The binder covers a mixed surface on its target, an IrrE N-terminal-like domain-containing protein from Lachnospiraceae. This surface includes an exposed strand, hydrophobic side chains from the neighbouring helices, two arginines and several loops. The binder is an antibody Fv, and residues are numbered sequentially along each chain rather than by an antibody convention.

Target sequence: MADSGKVFERLVHLATSKGIIVRFAPLQAYDARLKGNRIAIRQGLPTIEDINYNLAHELAHLYLHYDKGDTVNSKFNEQYEEQADRAAKMLLEVIA

Starting design: VH: EVQLQQSGAELVRPGALVKLSCKASGFTFTNYDIHWVKQRPEQGLELIGWIDAYDGDTIYDPKFQDKASITADTSSNTAYLQLSSLTSEDTAVYYCARSGVKPMGYWGQGTTLTVSS VL: DIKMTQSPSSMSASLGESVTITCKASRDIGLGLSWYQQKPWKSPKTLIYYASFLADGVPSRFSGSGSGQDYSLTISSLESDDTATYYCLQMGDKTLTFGSGTKLELK

This is the structural model for those sequences.
Amino acid sequence: MADSGKVFERLVHLATSKGIIVRFAPLQAYDARLKGNRIAIRQGLPTIEDINYNLAHELAHLYLHYDKGDTVNSKFNEQYEEQADRAAKMLLEVIA
Amino acid sequence: EVQLQQSGAELVRPGALVKLSCKASGFTFTNYDIHWVKQRPEQGLELIGWIDAYDGDTIYDPKFQDKASITADTSSNTAYLQLSSLTSEDTAVYYCARSGVKPMGYWGQGTTLTVSS
Amino acid sequence: DIKMTQSPSSMSASLGESVTITCKASRDIGLGLSWYQQKPWKSPKTLIYYASFLADGVPSRFSGSGSGQDYSLTISSLESDDTATYYCLQMGDKTLTFGSGTKLELK
């Protein structure tokens, strides 16, 4: 049975297979952030589903926006975030 | 193999300053956080603070804000813990630990510090 | 600051029994809790992270549960190798706080 804990393990495995380091950090403005080869997830998120969504969202940026520079401060930020959200939802359905 | 090799035991006088080291190998040092933990004899674990090895940013437990200084040298893959104005309360084993997806997932062997008058 | 209340402070149990150790946080820390095992004169070893994820190489008779403010570590089918002190660690804010520890001895 694929539960949220199994989804988390699979997402971390996927990140590791691409040389991406997942860590937890006391982020203030964001629940997660991708910078280079590091994905930081905010400490103390309330559910595994929140962790999974945020991790999947940042992984989606790797596949969609790796050549766009700093997507957070881009004038296309809303577009990039919407694209990452859709891709994250698909990734979560496939990996589950 | 992930390893954190800590410096050897120290015997020091009250009021002195000491710098403990934690040399990393088997992983990319700048990808992880290094935590420092104190354990007094027969006592529990206390966080001192930690450093993001990527940018050198540090966070300290308030109890150690004026006692400890944590640094990292990326050229030698070594984290340091400096303790100042030593008293008998500083007699303890000091651990470093690497944190990534597993908080404090790998630990050094510990360094025993004895502060004796 | 987040206070952690770990209980019991010590306990004795027989081989094959199941025991439960608890940690309570002074406020909601979500899944931000880990469990560590420390044997005498040894460095701590990670058992559980994010409340319930078993670390690599840890036997499945160890399990963690809880969220919010209340967390438990359960050790089923106790073995003599389980004699150790167990600590929880909160990761709900910038600073991290250990519980006071639970010393487990087998009869």
């Amino acid at each position: 049975m694929a539960d949220s804990g199994k989804v988390f393990e699979r997402l971390v495995h996927l990140a590791t297979s691409k040389g991406i380091i997942v860590r937890f950090a006391p982020l203030q403005a964001y629940d997660a952030r991708l910078k280079g080869n590091r994905i930081a997830i905010r400490q103390g998120l309330p559910t595994i589903e929140d962790i999974n969504y945020n991790l999947a969202h940042e992984l989606a940026h790797l596949y969609l926006h790796y050549d766009k520079g700093d997507t957070v401060n881009s004038k296309f930020n809303e577009q990039y975030e919407e694209q990452a959200d859709r891709a994250a939802k698909m990734l979560l359905e496939v990996i589950a | 193999e992930v390893q954190l090799q800590q410096s050897g035991a120290e015997l020091v006088r009250p009021g002195a300053l000491v710098k403990l080291s934690c040399k990393a190998s088997g992983f990319t040092f700048t990808n992880y956080d290094i935590h420092w933990v104190k354990q007094r004899p027969e006592q529990g674990l206390e966080l001192i603070g930690w450093i993001d090895a990527y940018d050198g940013d540090t966070i300290y437990d308030p109890k150690f804000q004026d006692k400890a200084s944590i640094t990292a040298d990326t050229s030698s893959n070594t984290a340091y813990l400096q303790l100042s104005s030593l008293t008998s309360e500083d007699t303890a084993v000091y651990y470093c630990a690497r944190s990534g997806v597993k908080p404090m997932g790998y630990w050094g062997q510990g360094t025993t510090l004895t502060v004796s008058s | 600051d987040i206070k952690m209340t770990q209980s019991p402070s010590s306990m004795s149990a027989s081989l094959g029994e199941s025991v439960t150790i608890t940690c309570k946080a002074s406020r909601d820390i979500g899944l931000g809790l880990s469990w560590y095992q420390q044997k005498p004169w040894k460095s701590p070893k990670t058992l559980i992270y994010y409340a319930s994820f078993l670390a690599d190489g840890v036997p499945s008779r160890f399990s963690g549960s809880g969220s919010g403010q209340d967390y438990s570590l359960t050790i089923s089918s106790l073995e003599s190798d389980d004699t150790a002190t167990y600590y929880c660690l909160q990761m709900g804010d910038k600073t991290l706080t250990f519980g006071s520890g639970t010393k487990l001895e087998l009869k």

All structures here are computed, and every outcome reflects a score for the predicted interface, not a measurement.

In the starting model, heavy-chain D33 forms a salt bridge with target R23, and heavy-chain D52 pairs with both target R23 and R38. Heavy-chain V101 hydrogen-bonds to the strand at target V22, while light-chain L31 and F53 lie against the region around target I48. Each candidate carries one substitution and is compared with the template, the best design so far.

## Candidate 1: heavy-chain I59→V

Heavy-chain I59→V leaves the score essentially unchanged. In CDR-H2, isoleucine only grazes target P26, and valine, one carbon smaller, makes no consistent contact. So marginal a contact probably contributes little, and the starting design remains the template.

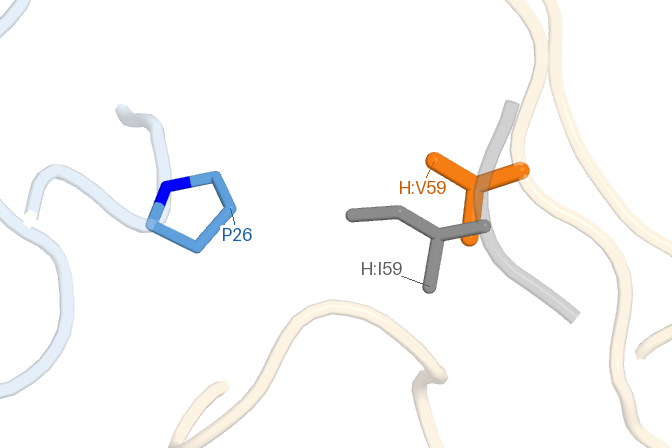
Heavy-chain I59→V near target P26, with the old side chain in gray, the new one in orange and target residues in blue. Throughout, dashed lines are the polar contacts of just the one model drawn; the text goes by what most predictions agree on, which may be fewer bonds.

## Candidate 2: light-chain L96→V

With light-chain L96→V, the candidate scores about level with the template. Both side chains at this CDR-L3 position just brush target Q43. Shortening a hydrophobic group that has little target surface against it appears to make no difference, so L96 stays.

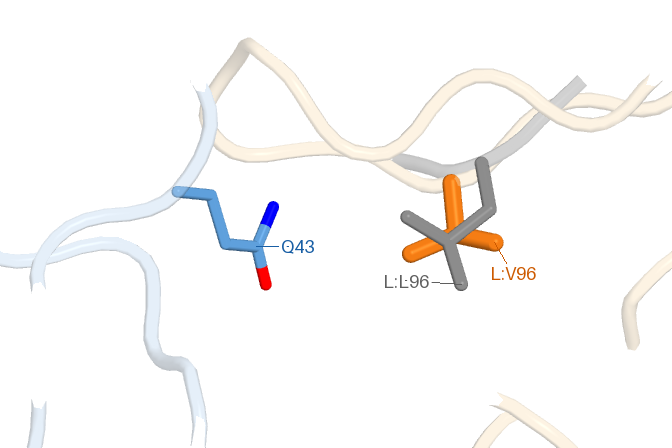
Light-chain L96→V beside target Q43.

## Candidate 3: heavy-chain Y54→R

Heavy-chain Y54→R is superior by the score. The CDR-H2 tyrosine packs against target R38. Arginine keeps that packing and adds a hydrogen bond to target N37, and heavy-chain N31 gains a bond to N37 as well.

The substitution brings two positive charges close together, which might seem unfavourable. Arginines can nevertheless stack against one another, and the nearby heavy-chain D52 may offset the repulsion. A long side chain that both packs and donates hydrogen bonds seems to suit this site. The candidate becomes the template.

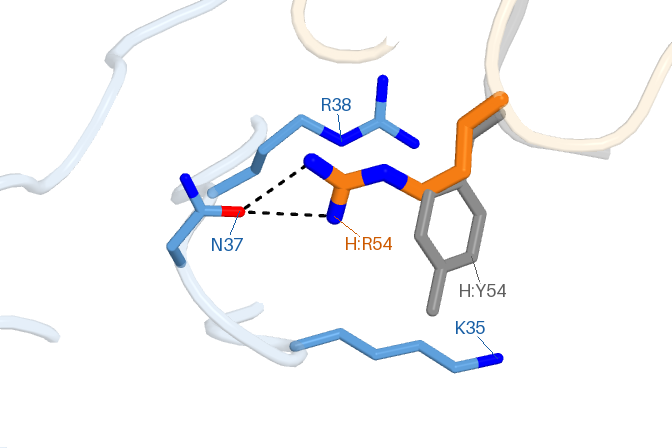
Heavy-chain Y54→R with target K35, N37 and R38.

## Candidate 4: heavy-chain D33→R

By the score, heavy-chain D33→R is far inferior. The CDR-H1 aspartate forms a salt bridge with target R23, whereas the arginine variant cannot be placed on the target with confidence, so its contacts are unknown. The likely cause is that a bulky positive group replaces the acidic partner of R23. Tolerance of like charges at heavy-chain position 54 does not extend to this site, and D33 is retained.

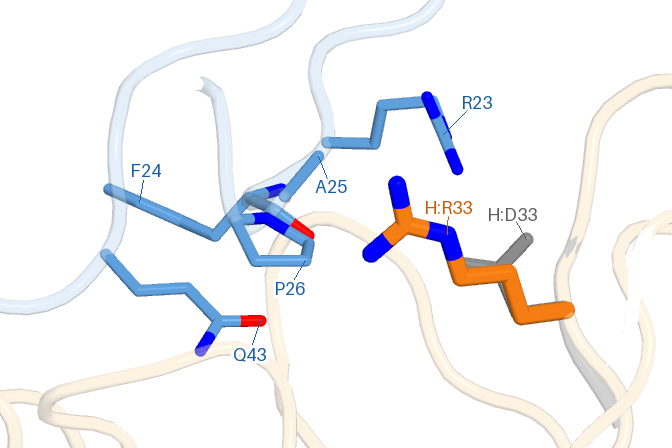
Heavy-chain D33→R, laid onto the template's pose, with target R23, F24, A25, P26 and Q43.

## Candidate 5: heavy-chain N31→L

Heavy-chain N31→L makes no appreciable difference to the score. The CDR-H1 asparagine packs against target I21 and hydrogen-bonds to target N37. Leucine keeps the I21 contact and reaches target R38, but it cannot form the hydrogen bond, and heavy-chain R54 also loses its bond to N37.

Extra packing may compensate for these losses, or the bonds to N37 may be worth little in themselves. The template keeps N31.

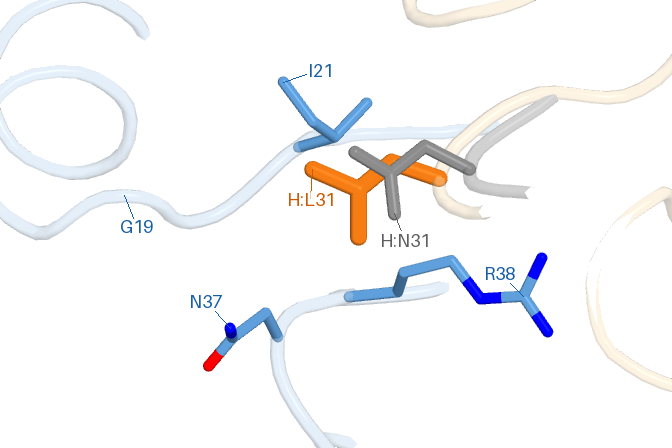
Heavy-chain N31→L among target G19, I21, N37 and R38.

## Candidate 6: heavy-chain G100→R

The heavy-chain G100→R candidate is inferior by a wide margin on the score. Glycine in CDR-H3 sits lightly against target V22, R23 and F24. Arginine packs against target I21, V22 and R23, hydrogen-bonds to the V22 backbone, and makes a backbone-to-backbone bond with F24.

These gains come with losses along the heavy chain: V101 gives up its backbone bond to target V22, Y32 leaves target I21, and N31 loses its bond to target N37. The large side chain appears to disturb the fit along the strand, and it also puts positive charge beside R23. G100 stays.

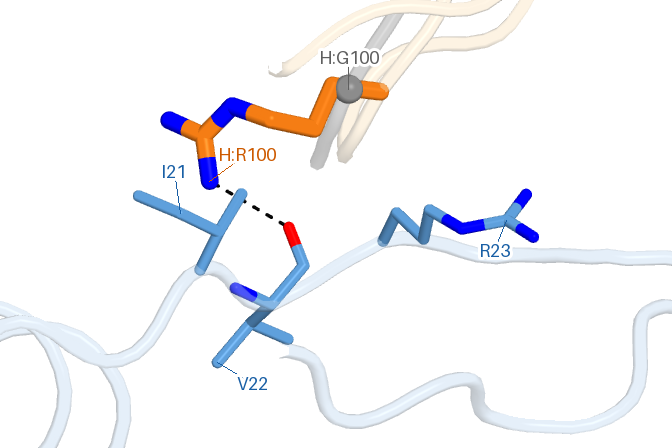
Heavy-chain G100→R against target I21, V22 and R23.

## Candidate 7: light-chain S52→N

Light-chain S52→N scores much the same as the template. The CDR-L2 serine is only just within reach of target I48, and asparagine finds no steady partner. This position seems too peripheral for the exchange of one small polar group for another to matter, and the substitution is not kept.

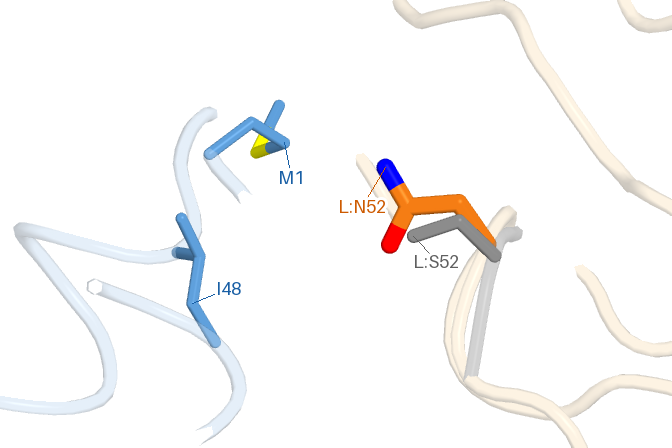
Light-chain S52→N with target M1 and I48.

## Candidate 8: light-chain D93→N

The score is practically unmoved by light-chain D93→N. This CDR-L3 residue hydrogen-bonds to target Q43 through its backbone, and the bond survives the change from acid to amide. The side-chain charge therefore seems unimportant here, in contrast to that of heavy-chain D33. The template retains light-chain D93.

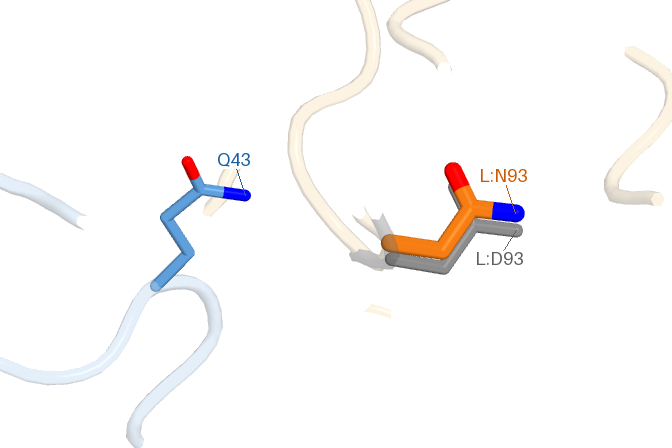
Light-chain D93→N next to target Q43.

## Candidate 9: light-chain L31→T

Light-chain L31→T gives a candidate that is superior to the template by the score. The CDR-L1 leucine makes a backbone-to-backbone hydrogen bond with target L45 and packs against target P46, T47 and I48. Threonine preserves that bond and adds another from its side chain to the L45 backbone. It gives up P46, keeps T47 and I48, and reaches target I51. Light-chain Y50 also gains contact with target F8.

Threonine plausibly fits because the site has two characters: its hydroxyl can satisfy the exposed loop backbone while its methyl group packs against the adjoining helix. This candidate is the new template.

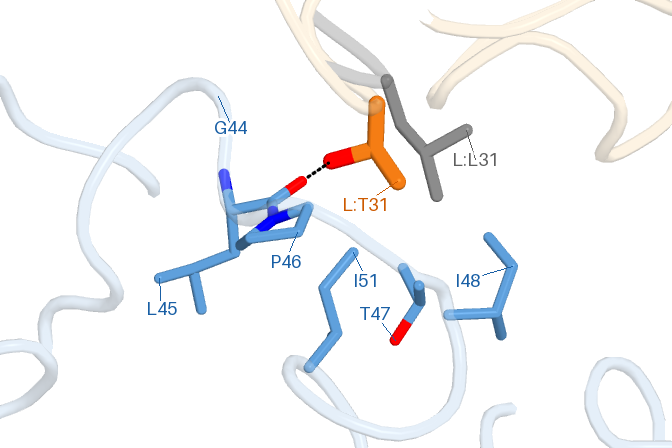
Light-chain L31→T with target G44, L45, P46, T47, I48 and I51.

## Candidate 10: heavy-chain R54→Y

Restoring tyrosine through heavy-chain R54→Y is inferior by the score. The ring still packs against target R38, but the hydrogen bond from this position to target N37 disappears. Relieving the close approach of positive charges brings no net benefit. The preference for arginine thus holds with light-chain T31 present, and R54 stays.

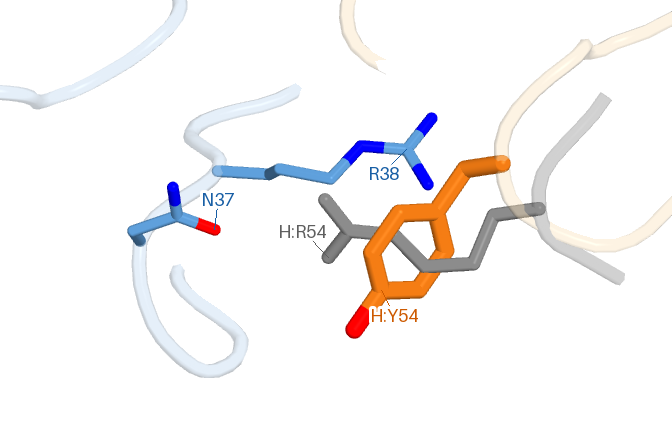
Heavy-chain R54→Y beside target N37 and R38.

## Candidate 11: heavy-chain D52→E

Heavy-chain D52→E proves inferior by the score. Aspartate in CDR-H2 bridges target R23 and R38, while glutamate pairs only with R38. Light-chain Y50 also loses a contact with target I51.

The charge is the same, so geometry is the probable explanation: an extra methylene group moves the carboxylate away from the spot where it can serve both arginines. D52 is retained.

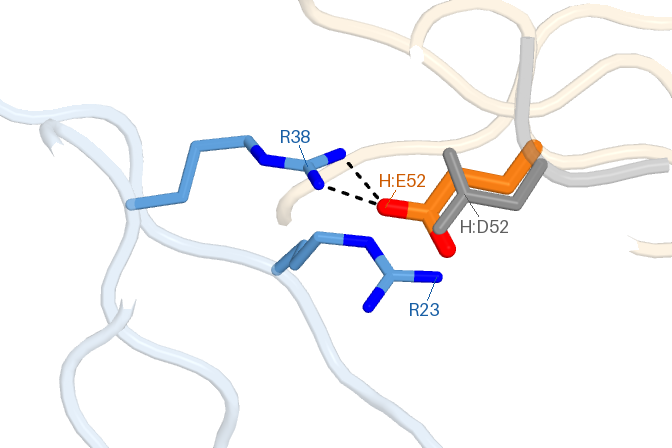
Heavy-chain D52→E with target R23 and R38.

## Candidate 12: heavy-chain G100→R

On the template containing light-chain T31, heavy-chain G100→R is again inferior by the score, though less severely. In place of glycine's light contacts, arginine packs against target I21 and R23 and bonds to the backbones of target V22 and F24.

Once more, heavy-chain Y32 loses target I21 and heavy-chain V101 loses its backbone bond to V22. The recurrence suggests that the new contacts cannot repay the disruption of existing ones. The template keeps glycine.

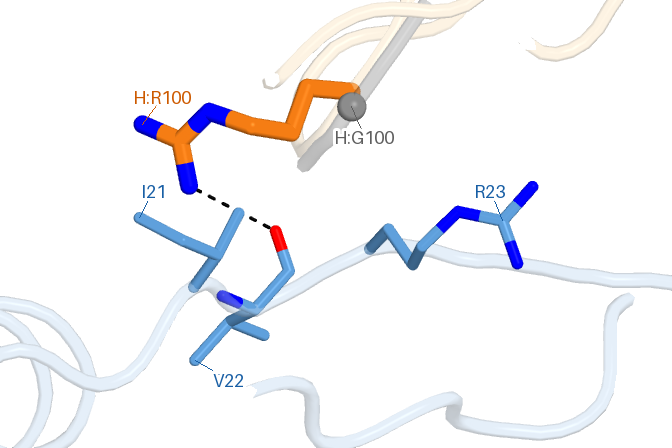
Heavy-chain G100→R alongside target I21, V22 and R23.

## Candidate 13: light-chain Y50→V

By the score, light-chain Y50→V is superior. In the template, this CDR-L2 tyrosine packs against target F8 and I51. Valine contacts target F24 instead, as tyrosine does in the starting design.

The contacts alone do not explain the gain. One possibility is that a compact hydrophobic group fits this patch more easily than a large ring with a hydroxyl to accommodate. The substitution is carried into the template.

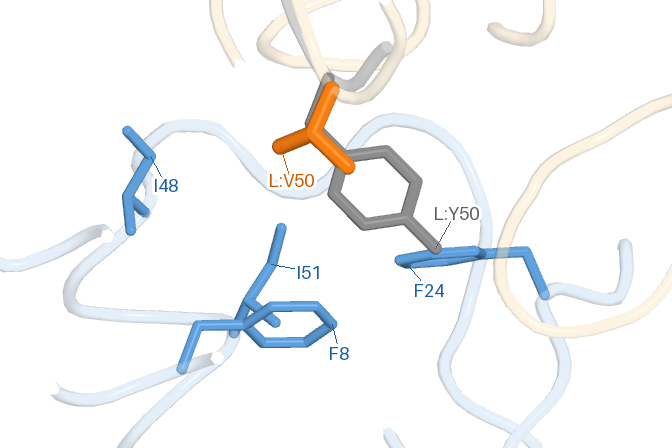
Light-chain Y50→V among target F8, F24, I48 and I51.

## Candidate 14: heavy-chain G100→A

Heavy-chain G100→A is about equal to the template by the score. Where glycine only skims target V22, R23 and F24, alanine makes a backbone-to-backbone bond with F24, and heavy-chain I59 comes to pack against target P26.

Unlike arginine, alanine leaves the bond between heavy-chain V101 and target V22 intact. The site seems to have room for a methyl group without rewarding it, so G100 remains.

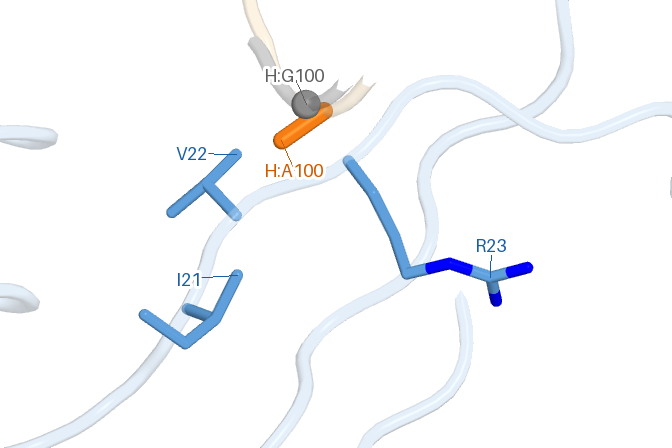
Heavy-chain G100→A with target I21, V22 and R23.

## Candidate 15: heavy-chain R54→I

The score rates heavy-chain R54→I inferior to the template. Isoleucine packs against target R38 but has no polar group to bond with target N37.

Tyrosine and isoleucine both provide packing, and both fall short of arginine. Its reach and polar tip are the likely advantages, although candidate 5, which loses the N37 bond without penalty, cautions against crediting that bond alone. R54 is kept.

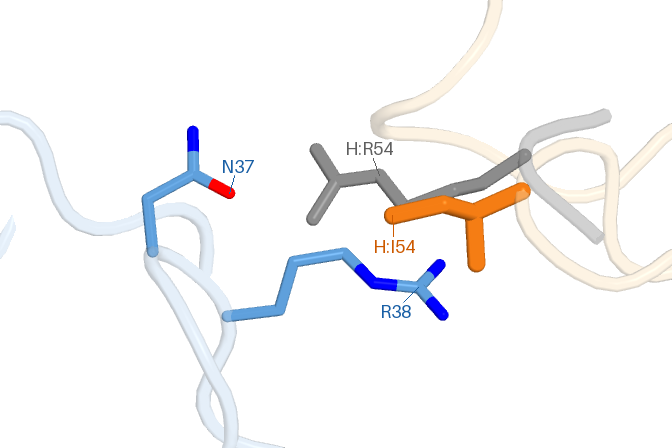
Heavy-chain R54→I near target N37 and R38.

## Candidate 16: heavy-chain N31→D

Heavy-chain N31→D yields a score comparable to the template's. Aspartate has nearly the same shape as asparagine and reproduces both the packing against target I21 and the hydrogen bond to target N37. Its charge finds no salt bridge, despite the nearby target R38. The template is unchanged.

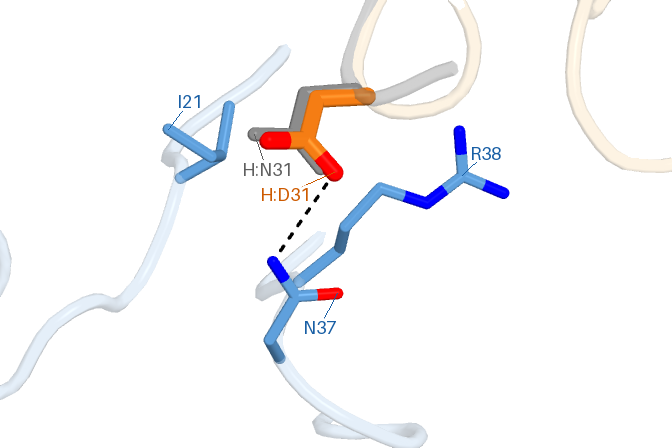
Heavy-chain N31→D with target I21, N37 and R38.

## What the target wants from a binder

The best design is candidate 13, which combines heavy-chain Y54→R, light-chain L31→T and light-chain Y50→V. It is far superior to the starting design by the score, and its interface is predicted with confidence.

Final design: VH: EVQLQQSGAELVRPGALVKLSCKASGFTFTNYDIHWVKQRPEQGLELIGWIDARDGDTIYDPKFQDKASITADTSSNTAYLQLSSLTSEDTAVYYCARSGVKPMGYWGQGTTLTVSS VL: DIKMTQSPSSMSASLGESVTITCKASRDIGTGLSWYQQKPWKSPKTLIYVASFLADGVPSRFSGSGSGQDYSLTISSLESDDTATYYCLQMGDKTLTFGSGTKLELK

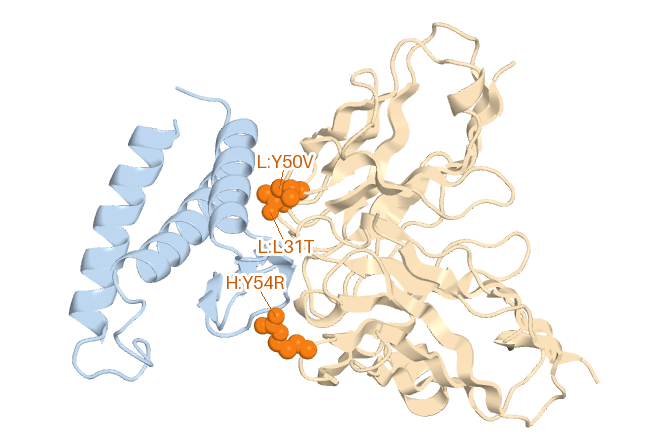
The whole final complex, with the target in pale blue, the binder in pale orange and the side chains that differ from the start as orange spheres.

The predictions favor short acidic side chains facing target R23 and R38, supplied by heavy-chain D33 and D52. Beside target N37 and R38, they favor arginine at heavy-chain position 54 over tyrosine or isoleucine. Along the strand, they favor glycine or alanine at heavy-chain position 100, which lets heavy-chain V101 bond to the backbone of target V22 and pack against target F8.

On the light chain, the preferred residues are compact: threonine at position 31 to bond with the target L45 backbone and pack against the helix, and valine at position 50 against target F24. Further packing comes from light-chain F53 on target G5, F8 and I48, heavy-chain Y32 on target I21, and heavy-chain W50 and light-chain K94 on target P26. Light-chain M91 also contacts target Q43. None of these five residues is varied here, so their individual worth is unknown.

Heavy-chain positions 31 and 59 and light-chain positions 52, 93 and 96 accept the substitutions tried with little predicted effect. The changes to avoid, according to the predictions, are reversing the charge at heavy-chain position 33, lengthening the acid at heavy-chain position 52, and crowding the target strand with arginine at heavy-chain position 100.